Side-chain swaps in an antibody against a plant prolyl 4-hydroxylase

The target was the Fe2OG dioxygenase domain of probable prolyl 4-hydroxylase 6 from Arabidopsis thaliana. The starting design, an antibody Fv, had no reliably predicted way of sitting on it. All structures and binding effects here are computed estimates that only experiments could confirm.

Target sequence: NGEALQILHYENGQKYDPHFDYFYDKKALELGGHRIATVLMYLSNVTKGGETVFPNWKGKTPQLKDDSWSKCAKQGYAVKPRKGDALLFFNLHLNGTTDPNSLHGSCPVIEGEKWSATRWIHV

Starting design: VH: QVQLVQSGAEVKKPGASVKVSCKASGYTDDYNFIHWVRQAPGQGLEWMGYIFENIYWTKYHQNFKDRVTMTRDTSISTAYMELSRLRSDDTAVYYCARDIGPRGGNYAFAYWGQGTTVTVSS VL: DIVMSQSPSSLSASVGDRVTITCKSSQSLYNSSFGGQELAWYQQKPGKSPKLLIYWASDLQSGVPDRFSGSGSGTDFTLTISSLQPEDFATYYCQQGLNGHTFGQGTKLEIK

The two are predicted to dock like this:
Amino acid sequence: NGEALQILHYENGQKYDPHFDYFYDKKALELGGHRIATVLMYLSNVTKGGETVFPNWKGKTPQLKDDSWSKCAKQGYAVKPRKGDALLFFNLHLNGTTDPNSLHGSCPVIEGEKWSATRWIHV
Amino acid sequence: QVQLVQSGAEVKKPGASVKVSCKASGYTDDYNFIHWVRQAPGQGLEWMGYIFENIYWTKYHQNFKDRVTMTRDTSISTAYMELSRLRSDDTAVYYCARDIGPRGGNYAFAYWGQGTTVTVSS
Amino acid sequence: DIVMSQSPSSLSASVGDRVTITCKSSQSLYNSSFGGQELAWYQQKPGKSPKLLIYWASDLQSGVPDRFSGSGSGTDFTLTISSLQPEDFATYYCQQGLNGHTFGQGTKLEIK
Repeated sequence: NGEALQILHYENGQKYDPHFDYFYDKKALELGGHRIATVLMYLSNVTKGGETVFPNWKGKTPQLKDDSWSKCAKQGYAVKPRKGDALLFFNLHLNGTTDPNSLHGSCPVIEGEKWSATRWIHV
Repeated sequence: QVQLVQSGAEVKKPGASVKVSCKASGYTDDYNFIHWVRQAPGQGLEWMGYIFENIYWTKYHQNFKDRVTMTRDTSISTAYMELSRLRSDDTAVYYCARDIGPRGGNYAFAYWGQGTTVTVSS
Repeated sequence: DIVMSQSPSSLSASVGDRVTITCKSSQSLYNSSFGGQELAWYQQKPGKSPKLLIYWASDLQSGVPDRFSGSGSGTDFTLTISSLQPEDFATYYCQQGLNGHTFGQGTKLEIK
């Protein structure tokens, strides 16, 4: 039902560029199947920066973002990392096709450090 | 089906700037990283950096970061690479390229523009 | 930068020959987040743009003849052409994609 838990640590200035979690490598697909969903667990608070951003997400309700959000986070739908929170998102549509809205990245950590854990759910 | 069409050849003097364009067509998904690679005469390939949608999602190779700016006008599906303070050793063919698919810009380049020759001479 | 070293730098061969080109990286190219080797191979003919042959070390790009194959893992990678054709005389480059991109210096394949 899932891969092993992956722990990520970001120090000041570190980021993760936009990417998809679904596999394109044929060998990885044969071994584990598609990553239909991602559970991202925030293990620390981050003073500023480190937001998870979905640049392609076109939700109808705009986010209000004050000075506590980084400039990077203002470039798309964003989620602040808060210790104990989890974010679930689907990498595939219900019909099994890839979902471009699942493109995501981690904004640079401006102040503090970010610890997160990722678990991928397979079909 | 994806095509990348670049602007024409340029002749520049040392100290000038050059801005090369790369127009994409043939539809792609919302994942669209444009890379720039150059090749000096008789030499190998040198990756310069990439741009996704805007300057917040750029990455420049350290050899170019002080002189290169990559921008994009998504309304006309065109990426730009501007290299300033040109030197004679910047004479090269400059390519734009796209990777195979959505991977955060760190993978193989399936689609290449035709190249733009930039000659820097006094 | 991850350094990519190709060998040989040039090679003479006849049509029908089996040709092997190697590429070594200064560090492992395994990407644990996606389960693959961030290594690609390109063919380039004079005056032309590079053409992608192989990605993820061993996956054949669409439209590339199956006489081309790639293998290897970690730091050691190989491109093989099983039966050389006249159109295969070109320069070949390996490329890492794990941390930015770095190309090997190229291997020029010439007709004997």

H: and L: mark the antibody's heavy and light chains, and target residues carry no prefix. Numbering runs sequentially along each chain. Each round began from the template, the best design so far.

Round 1. L:G35L, in CDR-L1, was predicted to improve binding greatly and became the template. Where glycine had offered no side chain, leucine lay against target F23 and A28, and the complex took on a well-defined arrangement. Covering this small nonpolar patch probably helped anchor the loop.

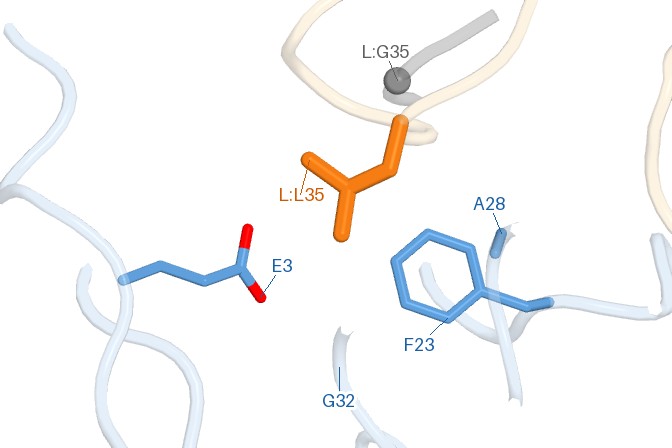
L:G35L is shown with the old residue in gray, the new in orange, and target E3, F23, A28 and G32 in blue. Each close-up shows one of several predicted models, with close polar atoms joined by dashes; the text counts only contacts that most of the models share.

Round 2. H:F52H with H:W57H, both in CDR-H2, came out far behind in the prediction and was dropped. H:F52 had rested on P55 and L103, while H:W57 had spanned K15, D17, P18, V53, C72 and C107 and hydrogen-bonded to D17. The variant could not be placed reliably. The smaller, more polar histidines probably covered this surface poorly, though neither swap was tested alone.

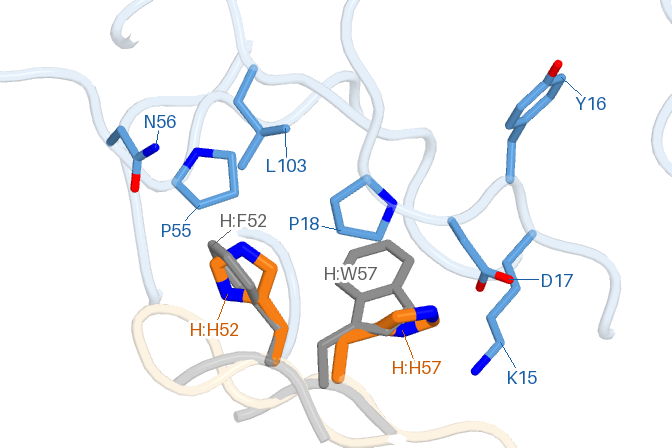
H:W57H and H:F52H are laid onto the template's pose, near target K15, D17, P18, P55 and L103.

Round 3. H:P102I, in CDR-H3, was predicted to be tolerated, with no real change, and the template kept proline. Proline had leaned on F20, whereas isoleucine found no lasting partner. That contact therefore seemed to contribute little.

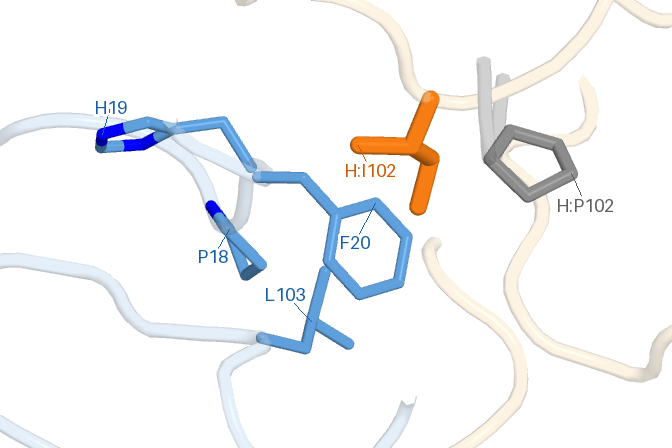
H:P102I is shown near target P18, H19, F20 and L103, with the old binder laid onto the new pose.

Round 4. H:Y31E in CDR-H1, together with L:L35F, was strongly disfavored by the calculation and was discarded. Tyrosine had covered F20 and L103, and leucine F23 and A28, but the variant had no dependable binding position. A charge beside nonpolar residues, a bulky ring in leucine's place, or both could have been responsible.

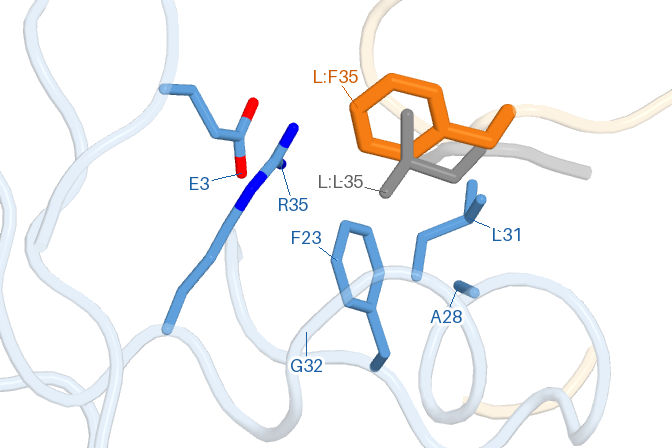
L:L35F is shown with target F23, A28, L31 and their neighbors.

Round 5. With H:Y31D alone, predicted affinity decreased sharply, and the template stayed. Aspartate gave up the ring's contacts with F20 and L103 and only grazed N56. A negative charge apparently suited this largely nonpolar spot poorly, which would also fit the glutamate in round 4.

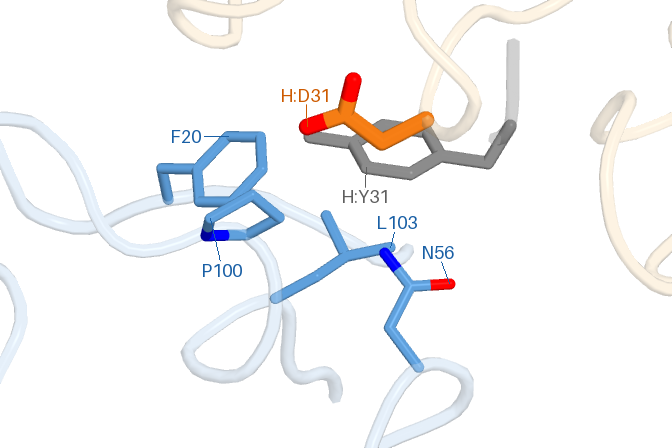
H:Y31D is shown with target F20, N56, P100 and L103.

Round 6. H:Y50K in CDR-H2, paired with L:L35D, was predicted to impair binding severely and was set aside. Tyrosine had touched and hydrogen-bonded to D17. Lysine could in principle pair with that acid, yet no clear arrangement emerged. Aspartate was also a likely mismatch for F23 and A28, so either swap could have caused the loss.

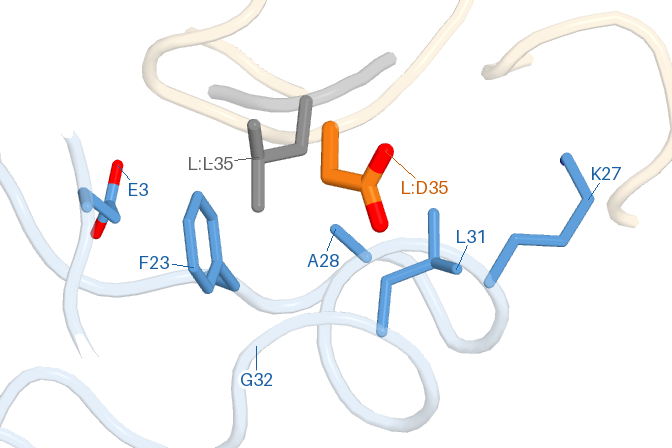
L:L35D is laid onto the template's pose, near target F23, K27, A28 and L31.

Round 7. H:F33L, in CDR-H1, was predicted to be highly damaging and was not kept. Phenylalanine had pressed against P18, while leucine made no consistent contact. Aromatic rings stack well on proline, which suggested that hydrophobicity alone was not enough here.

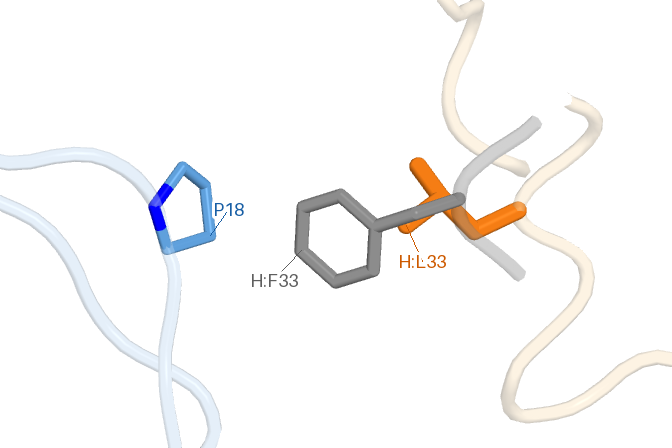
H:F33L is shown beside target P18.

Round 8. H:F52V, combined with H:R103I in CDR-H3, came out far behind in the prediction, leaving the template unchanged. Phenylalanine had met P55 and L103, whereas arginine had only brushed Y24. The variant's placement was uncertain. Losing the ring seemed the likelier cause, but the pair could not establish that.

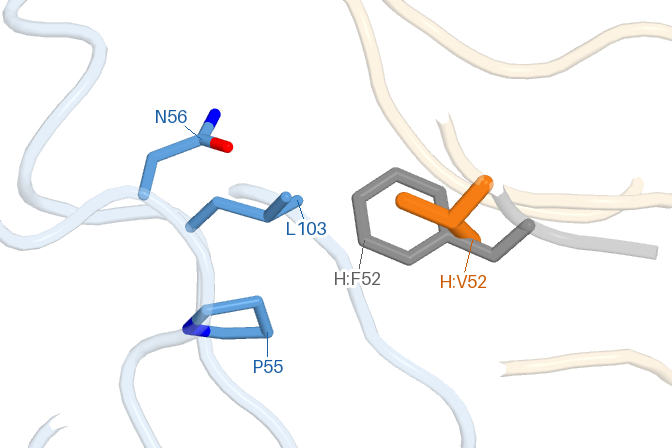
H:F52V is shown with target P55, N56 and L103.

Round 9. H:F52W was strongly disfavored by the calculation, so phenylalanine remained. Its fit against P55 and L103 gave way to a poorly defined complex. Tryptophan may have been too large, and together with the histidine and valine variants this suggested a site suited to phenylalanine's size and shape.

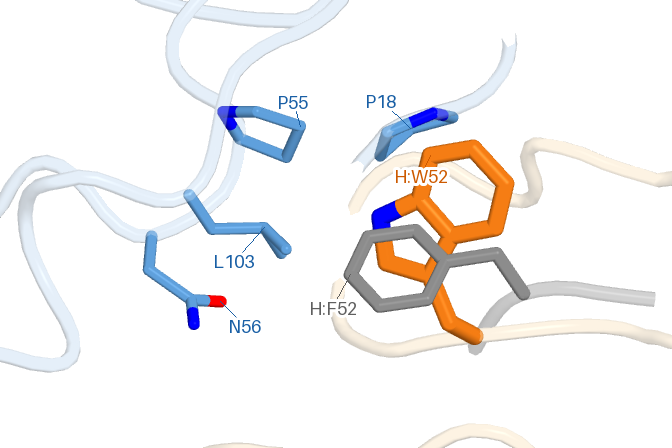
H:F52W is shown with target P18, P55, N56 and L103.

Round 10. H:Y56H, in CDR-H2, came out level in the prediction and was not adopted. Both residues hydrogen-bonded to Q75 through their backbone, which probably explained why the side chain mattered little. The H:K59 salt bridge to D17 and the L:F34 contact with D21 disappeared without evident cost.

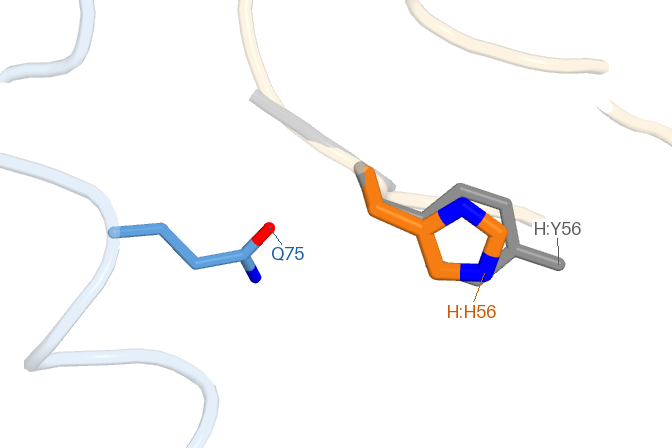
H:Y56H is shown beside target Q75.

Round 11. H:F33Y was predicted to be advantageous and entered the template. Phenylalanine had simply rested on P18, whereas tyrosine lay against D17 and hydrogen-bonded to the P18 backbone. Keeping the ring while adding a hydroxyl plausibly explained the gain. Elsewhere, L:S32 and L:S33 formed hydrogen bonds to Q6 and Y16 respectively, while H:K59 parted from D17 and L:F34 from D21.

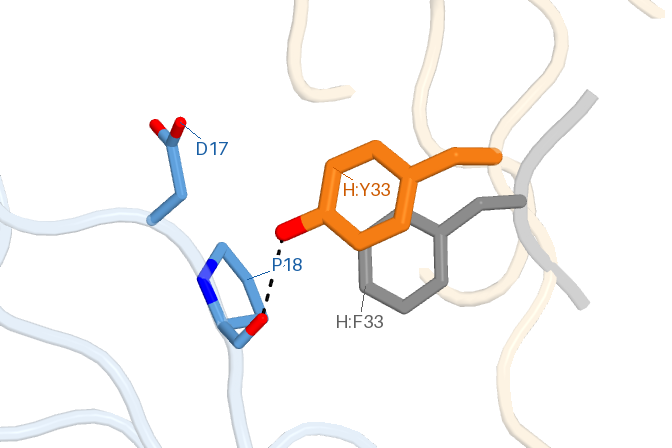
H:F33Y is shown with target D17 and P18.

Round 12. H:I55S in CDR-H2, with H:G101I in CDR-H3, left predicted affinity about the same and was not carried forward. Serine surrendered isoleucine's contacts with V53, P55 and Q75, while H:I101 reached Y24 where glycine had lacked a partner. The antibody shifted, bringing H:Y31 against N56 and H:Y56 against C72 and Q75. It also lost the H:D30 backbone bond to N56 and the packing of H:Y50 on D17 and H:F52 on P55. Gains and losses may have cancelled.

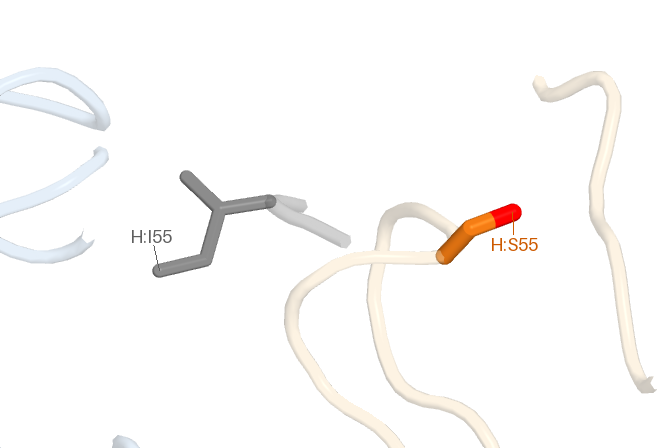
H:I55S is shown with the old binder laid onto the new pose and no target residue near enough to draw.

Round 13. With H:Y31N and the CDR-L1 swap L:S33H, predicted affinity increased, and both joined the template. Asparagine kept contact with F20, left L103 and hydrogen-bonded to N56. Histidine traded serine's hydrogen bonds to Q6 and Y16 for bonds to H19 and D21, nestled among Y16, H19 and W120, and retained the backbone bond to R35. Meanwhile, H:D30 lost its backbone bond to N56, and H:F52 left P55. Both new residues combined packing with polar bonding, so either could have helped.

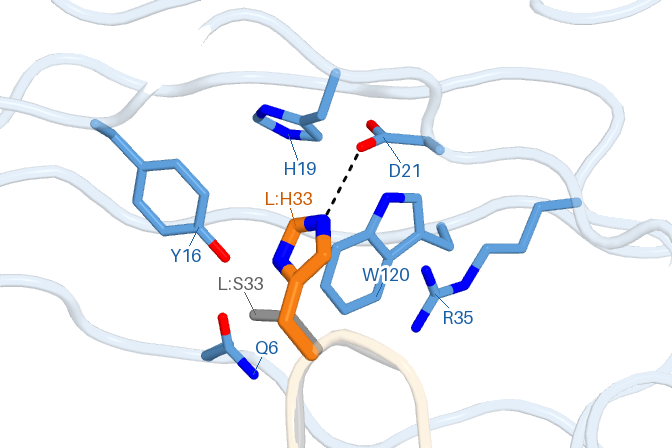
L:S33H is shown with target Q6, Y16, H19, D21, R35 and W120.

Round 14. H:N31F with L:S32H, in CDR-L1, was predicted to impair binding and was dropped. Phenylalanine held neither F20 nor N56 and found no stable substitute. Serine had only skimmed Q6 and R35, and histidine merely skimmed Q6, so the larger change in contacts lay on the heavy chain.

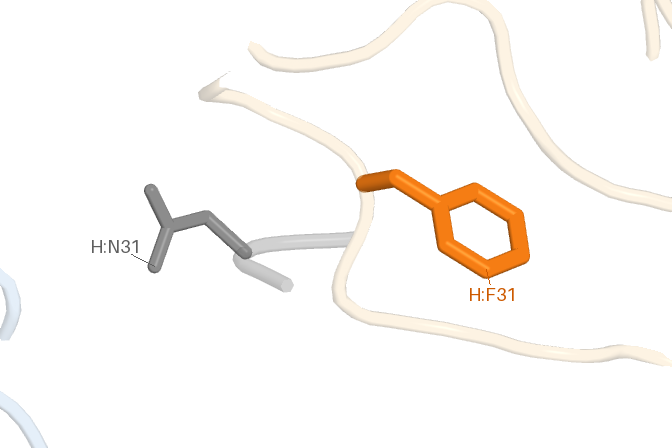
H:N31F is shown with the old binder laid onto the new pose and no target residue near enough to draw.

Round 15. H:N31F alone came out behind in the prediction, and asparagine stayed. The F20 contact and N56 hydrogen bond vanished again, and L:L35 lost touch with target L31. This swap was therefore enough to cause a setback without L:S32H. Since tyrosine had made contacts here, a neutral polar group may have mattered more than a ring.

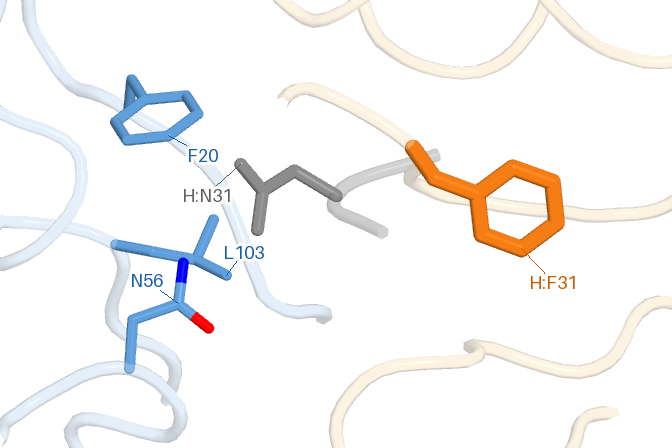
H:N31F is shown with target F20, N56 and L103.

The best design was the template from round 13, carrying L:G35L, H:F33Y, H:Y31N and L:S33H. It came out far ahead of the start in the prediction, with a confidently modelled interface.

Final design: VH: QVQLVQSGAEVKKPGASVKVSCKASGYTDDNNYIHWVRQAPGQGLEWMGYIFENIYWTKYHQNFKDRVTMTRDTSISTAYMELSRLRSDDTAVYYCARDIGPRGGNYAFAYWGQGTTVTVSS VL: DIVMSQSPSSLSASVGDRVTITCKSSQSLYNSHFLGQELAWYQQKPGKSPKLLIYWASDLQSGVPDRFSGSGSGTDFTLTISSLQPEDFATYYCQQGLNGHTFGQGTKLEIK

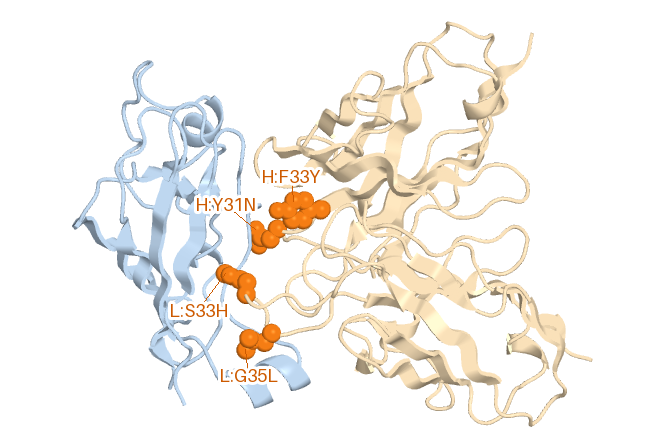
The final complex is shown with the target in pale blue, the binder in pale orange, and side chains that differ from the start as orange spheres.

Overall, the predictions favored aromatic side chains around the target loop from K15 to P18. H:Y33, H:Y50 and H:W57 combined packing with hydrogen bonds there, and H:F52 fitted against P18 and L103. They also favored leucine at L:35 on the nonpolar patch around F23 and L31. Asparagine at H:31, bonded to N56, and histidine at L:33, among Y16, H19 and W120, were favored as a pair.

H:56 and H:102 each tolerated the substitution tried. The calculations disfavored aspartate or phenylalanine at H:31, leucine at H:33 and tryptophan at H:52. Replacing H:Y50, H:W57 or L:L35 was disfavored too, although that evidence came only from paired swaps.